Q: Which surface of the target does this binder cover? The target is a putative N-acetyltransferase from Piroplasmida, possibly one domain of it, and the design is a 64-residue minibinder.

Target sequence: MIYSRRANIYDLVSLSDCNLVNVIENYQMKYYFYHLLSWPHLTNITTNNRGRVCGYSMSKLEEDKNKSGHVTAVGVLRSFRNLGIATKVIKQTHNAMNKVYDCDCTYLYVRVTNWAAYSLYKYLGYFVDEVSKEYFHDKEDAYSMKLIFKNNL

Starting binder: MLKKDKEILLELLKETLEKQPDNYKEIENTLLEMAKESGDEEMIKEFKEVFKEFKEKVKKEKKQ

Modelled complex:
Amino acid sequence: MIYSRRANIYDLVSLSDCNLVNVIENYQMKYYFYHLLSWPHLTNITTNNRGRVCGYSMSKLEEDKNKSGHVTAVGVLRSFRNLGIATKVIKQTHNAMNKVYDCDCTYLYVRVTNWAAYSLYKYLGYFVDEVSKEYFHDKEDAYSMKLIFKNNL
Amino acid sequence: MLKKDKEILLELLKETLEKQPDNYKEIENTLLEMAKESGDEEMIKEFKEVFKEFKEKVKKEKKQ
Repeated sequence: MIYSRRANIYDLVSLSDCNLVNVIENYQMKYYFYHLLSWPHLTNITTNNRGRVCGYSMSKLEEDKNKSGHVTAVGVLRSFRNLGIATKVIKQTHNAMNKVYDCDCTYLYVRVTNWAAYSLYKYLGYFVDEVSKEYFHDKEDAYSMKLIFKNNL
Repeated sequence: MLKKDKEILLELLKETLEKQPDNYKEIENTLLEMAKESGDEEMIKEFKEVFKEFKEKVKKEKKQ
């Protein structure tokens, strides 16, 4: 069984073992702590029945964009891929963006060559908003992808 | 938690409080809840000391 919950500060030390679809430069512990301190509801993990972290999603609010989230990182252990773990933890994060932080939409950046991540976000309803040239440290372009939340009354 | 990770967290907490002084109550409640849930009494003490020092600094600055 796979369980999803908010990350604790103690969970963050386990995230280095997750095999990731996303960018490696997001692994410094200071960056993980920054996200959890600033937006406690926007870092979420998935655990197995023994409490082992199988996946995570880490997000923040955009400082310069009104009511907008930003998905910073997503990781899933290689042995747990293709079980819908990324979908589950990302959807929990989207709900928190919308319900806790009053966001209307969210953004993320994905390498134009990362077909697996691109396909996942398209499946989740993201669309390409623009191409950010030389966005990454190695000068690879990024798709800036956007998801608009459906608000319920 | 490793000693190096604890030091990084505490220094970042002090920096965060300097940048977001009006949000300290929410941050304090969240961190103490996480440490209590994990049974980390040493970290509870460390967090309380950081917030005590921060609150004393804020109080002094408001009276000036």

A: It covers a mostly helical patch, where the target's I9, Y10, F33, Y34 and L37 offer hydrophobic surface and K30 adds a positive charge. All structures and outcomes here are computed, not measured, with each effect judged by comparing predicted interfaces.

Q: What does I8R+A35G do to the starting binder?

A: Binder I8 rests against target K30 and F33, while A35 grazes target Y10. Computed binding goes down, and the mutant has no reliable placement. Arginine may be repelled by K30, and glycine may loosen the second helix, but their effects cannot be separated.

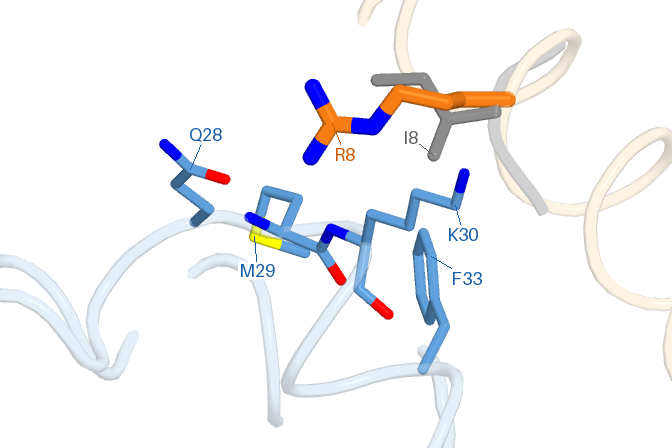
I8R overlaid on the earlier pose near target K30 and F33, with the old side chain gray, the new one orange and target residues blue. The close-ups each come from a single predicted structure, whose polar contacts are dashed; only those that persist from model to model count as bonds in the text.

Q: And T16S+L31S?

A: Both binder residues meet target L37, T16 only faintly. The modelled interface deteriorates, with no dependable pose to inspect. Two small polar serines plausibly leave L37 poorly covered.

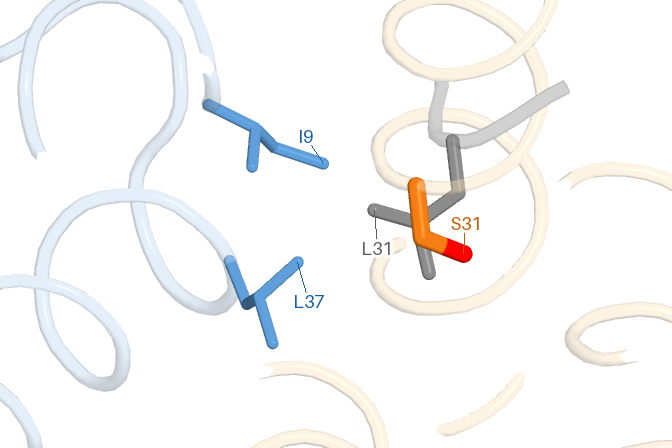
L31S beside target I9 and L37.

Q: What about A35S+M43I?

A: Binder A35 and M43 each brush target Y10. This mutant is less likely to bind, by the model. Its position is uncertain, so contacts offer no explanation.

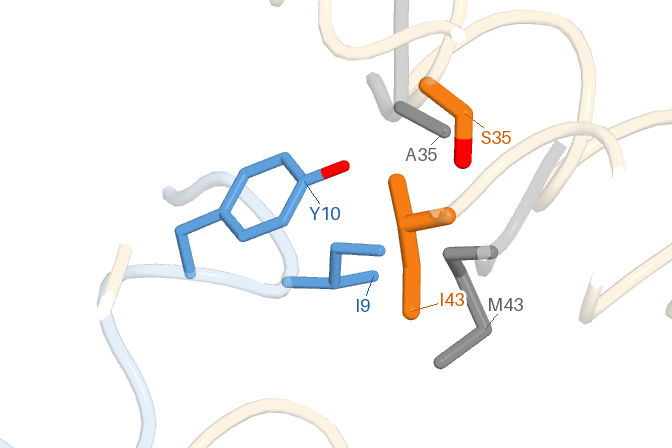
M43I and A35S near target I9 and Y10.

Q: How does S38I+F47M fare?

A: Binder S38 lies against target Y10, and F47, in the third helix, against target I9. Predicted affinity falls, and no clear arrangement emerges. Crowding by the branched isoleucine or loss of the aromatic ring could be responsible.

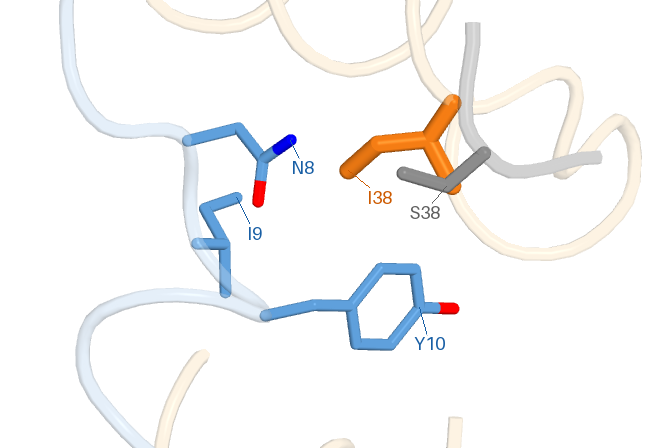
S38I with target N8, I9 and Y10.

Q: What happens with L12K?

A: Binder L12, in the first helix, nestles among target K30, F33, Y34 and L37. Computed binding goes down. The mutant cannot be placed with confidence, perhaps because lysine brings a positive charge into a largely hydrophobic site beside K30.

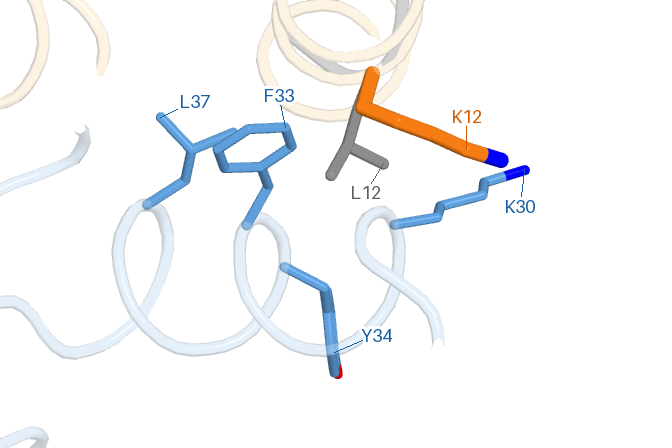
L12K overlaid on the earlier pose among target K30, F33, Y34 and L37.

Q: And L12F?

A: It replaces the same leucine among the same neighbours, and the modelled interface deteriorates. Again the pose is unresolved. Phenylalanine is hydrophobic, but its rigid ring may be too bulky here. The starting design remains the current lead.

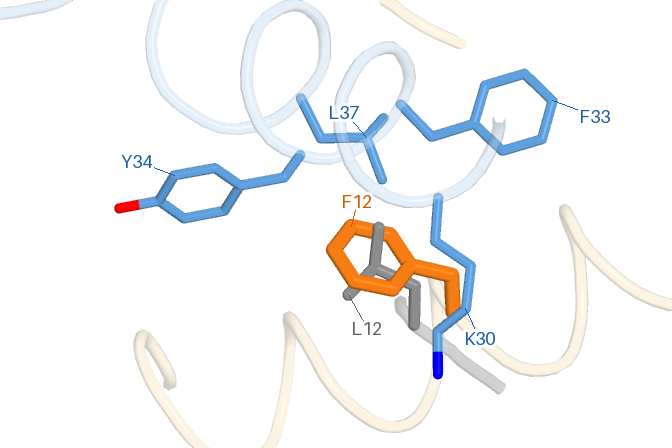
L12F among target K30, F33, Y34 and L37.

Q: What does M34Q do?

A: Binder M34, in the second helix, touches target N8, I9 and L36. Predicted affinity rises sharply, making this mutant the current lead. Q34 keeps the N8 contact and hydrogen-bonds to the backbone of target I9. Elsewhere, binder D5 now meets target M29, and binder L9 meets target I9. The amide probably anchors the helix by satisfying a backbone group that methionine cannot pair with well.

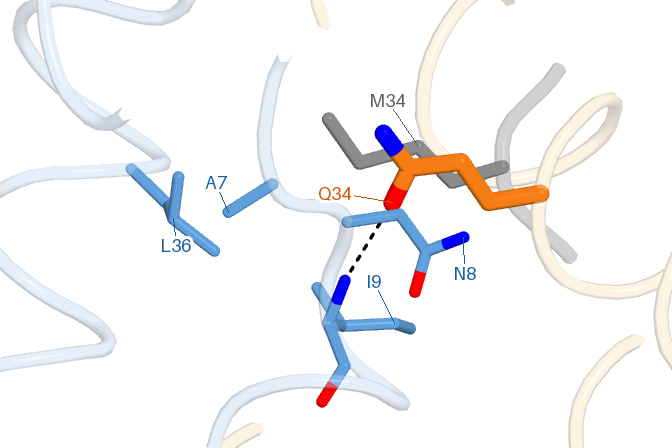
M34Q beside target A7, N8, I9 and L36.

Q: With Q34 carried forward, what about L9Y?

A: Binder L9, in the first helix, sits against target I9, F33 and L37. Computed binding goes down steeply. The tyrosine hydrogen-bonds to the backbone of target I9 and touches I9, M29 and F33, but the binder shifts. Its E15, T16 and Q20 gain contacts, while D5 leaves target M29 and I8 leaves target K30. The larger ring seems to force a poorer overall fit despite the new bonds.

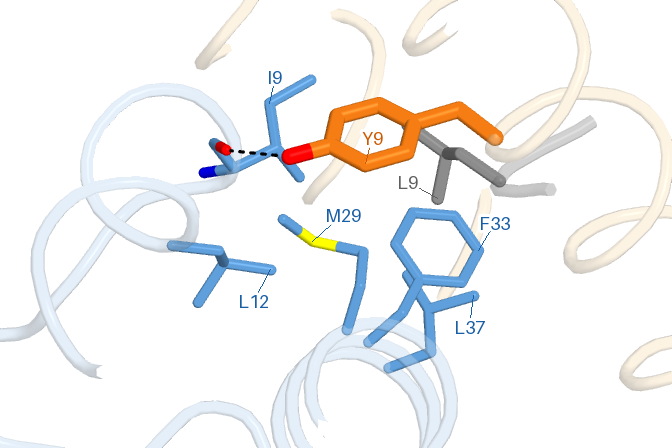
L9Y among target I9, M29, F33 and L37.

Q: And K4N+D40V?

A: Binder K4 has no consistent partner, whereas D40, in a loop, lies against target Y10 and hydrogen-bonds to it. The mutant is far less likely to bind, by the model, and has no trustworthy pose. Valine's side chain cannot make that bond, a plausible cause, though K4N may contribute.

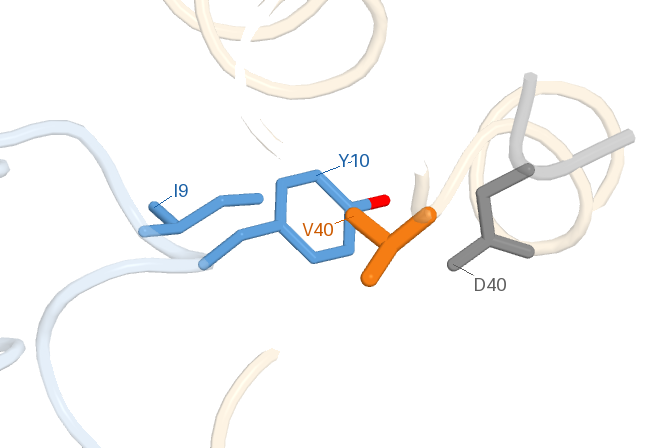
D40V overlaid on the earlier pose near target I9 and Y10.

Q: How about A35E?

A: Binder A35 only skims target Y10. Predicted affinity falls a long way, leaving the placement uncertain. There may be too little room or water here for a longer, charged side chain.

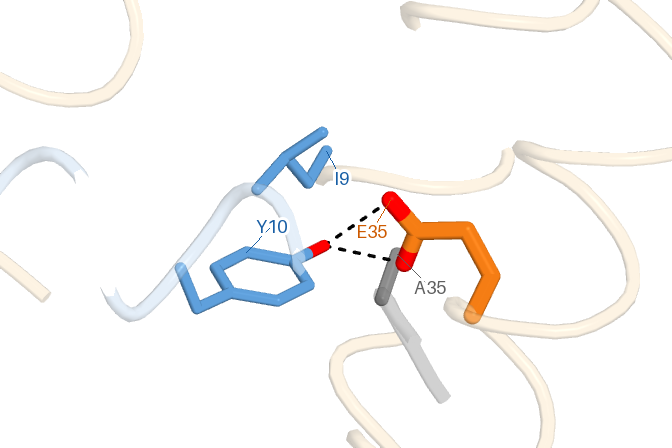
A35E near target I9 and Y10.

Q: What comes of L12Q?

A: Binder L12 still contacts target K30, F33, Y34 and L37. The modelled interface improves, so the current lead becomes M34Q+L12Q. Glutamine keeps those neighbours and adds a hydrogen bond to K30. Binder M1, I8 and E11 gain contacts with target V13, M29 and K30 respectively, while binder D5 loses its packing against M29. A slim, neutral side chain with a polar tip apparently suits this mixed site.

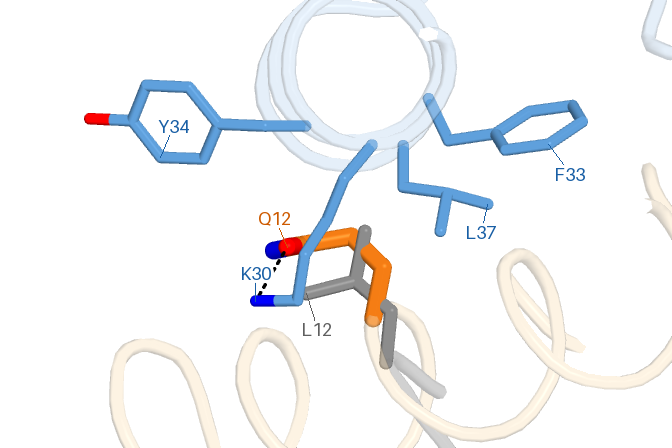
L12Q among target K30, F33, Y34 and L37.

Q: What about L9I+E15K?

A: Binder L9 touches target I9 and F33, and E15 forms a salt bridge with target K30. Computed binding goes down. The isoleucine keeps both partners, but K15 finds no stable one. Target K30 also loses its contact with binder E11 and its hydrogen bond to Q12, and binder I8 leaves target M29. Charge reversal could disturb this region, but either edit may be responsible.

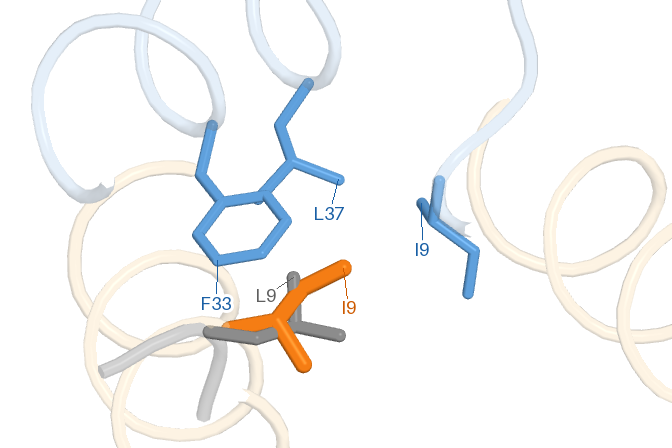
L9I beside target I9, F33 and L37.

Q: And E15Q+F47E?

A: Binder E15 pairs with target K30, and F47 covers target I9. The modelled interface deteriorates badly. Q15 still hydrogen-bonds to K30, but E47 hardly reaches I9. Binder L13 gains target L37, while binder E11's contact and Q12's hydrogen bond with K30 disappear. Losing the salt bridge and putting a charge beside hydrophobic I9 may both cost something.

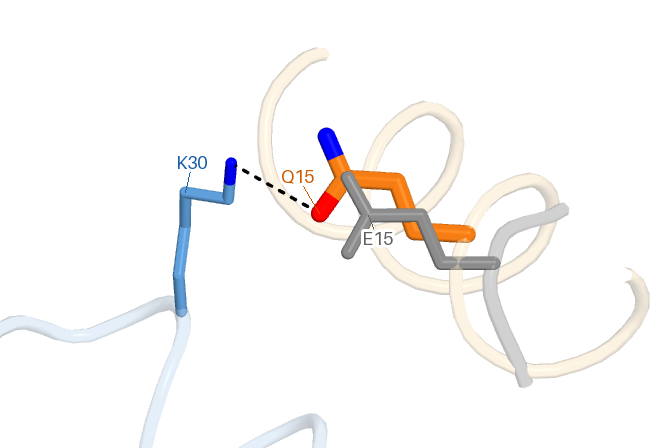
E15Q beside target K30.

Q: What does L9I do alone?

A: It again replaces the leucine lying against target I9 and F33. Predicted affinity falls sharply. The new isoleucine retains only F33, binder M1 loses target I9, and binder Q12 loses target L37 and its hydrogen bond to K30. Branching close to the backbone probably spoils the fit. The earlier loss with L9I+E15K therefore cannot simply be blamed on E15K.

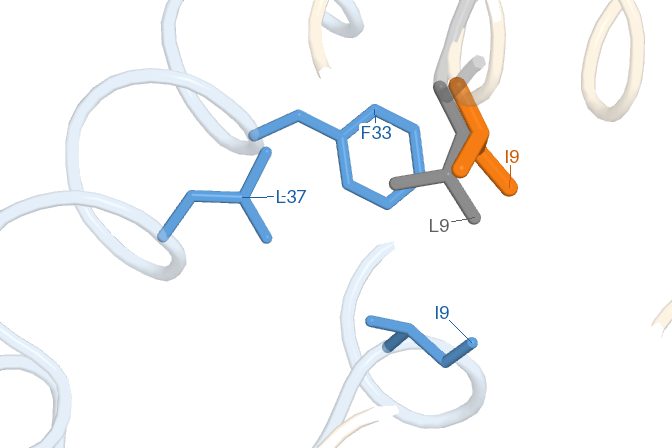
L9I with target I9, F33 and L37.

Q: How does I27T fare?

A: Binder I27, in the second helix, makes glancing contact with target L37. Computed binding stays about the same, and the current lead is kept. T27 has no lasting target contact, while binder L13 takes over from T16 against L37, which may even things out.

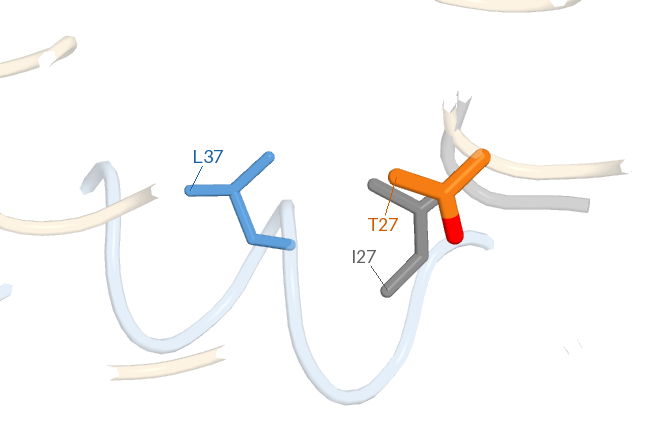
I27T near target L37.

Q: And Q12R?

A: Binder Q12 hydrogen-bonds to target K30 and also lies against F33, Y34 and L37. By the model, this mutant is less likely to bind. Arginine keeps the hydrophobic neighbours but puts its charge near K30, and binder M1 loses target V13. Repulsion is the likely reason, consistent with the lysine result.

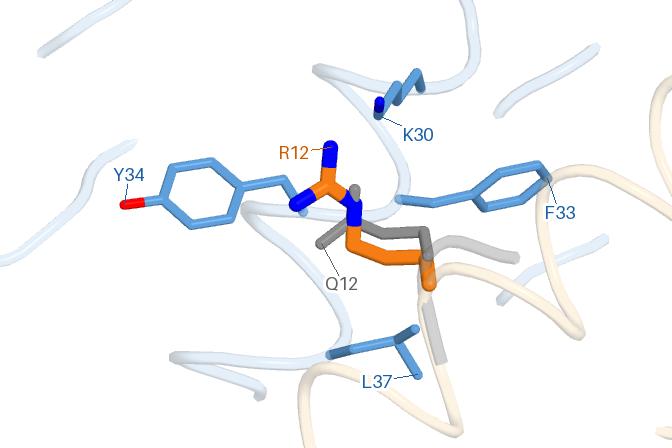
Q12R among target K30, F33, Y34 and L37.

Q: What happens with D5M+E26Q?

A: Binder D5, in the first helix, just brushes target V13, M29 and F33, and E26, in the second, has no regular partner. Predicted affinity rises, and this mutant becomes the current lead. M5 settles against the target's L12, V13 and M29, while binder Q26 and T30 meet target P40. Binder E11 gains a salt bridge with target K30, and L13 reaches target L37. In exchange, binder M1 loses V13, and Q12 loses L37 and its hydrogen bond to K30. Methionine plausibly suits the hydrophobic patch better than aspartate, but neither edit is tested alone.

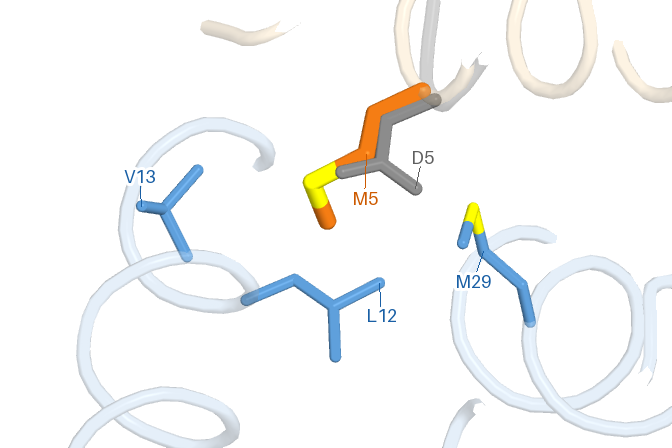
D5M against target L12, V13 and M29.

Q: Which design comes out best overall?

A: The one carrying D5M+L12Q+E26Q+M34Q. Its interface is confidently predicted, and by the model it is far more likely to bind than the starting design.

Final binder: MLKKMKEILLEQLKETLEKQPDNYKQIENTLLEQAKESGDEEMIKEFKEVFKEFKEKVKKEKKQ

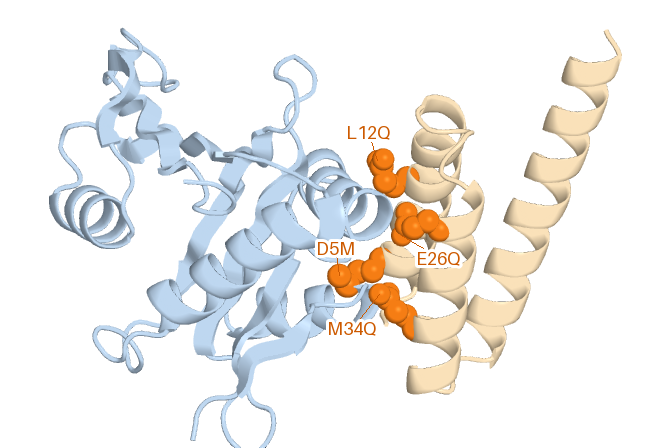
The whole final complex, with the target pale blue, the binder pale orange and side chains that differ from the start as orange spheres.

Q: So what does this target want from a binder?

A: The predictions favor well-fitted hydrophobic side chains over target I9, F33 and L37, supplied by binder I8, L9, L13, L31 and F47. Shape appears to matter especially at binder position 9, where leucine is strongly preferred to isoleucine or tyrosine.

Around that patch, they favor polar groups with specific partners. The clearest case is glutamine at binder position 34, bonding to the backbone of target I9. Glutamine is also preferred at binder position 12, although its hydrogen bond is absent from the final design. Binder E11 and E15 pair with target K30, and D40 bonds to target Y10, though their separate contributions are untested. Methionine at binder position 5 and glutamine at 26 are favored as a pair, extending coverage over the target's L12, M29 and P40.

The predictions argue against positive charge or a bulky ring at binder position 12, and against glutamate at 35. On the weaker evidence of paired edits, they also discourage replacing binder I8, L31 or F47 with polar or charged residues, or removing the hydrogen-bonding side chain at 40.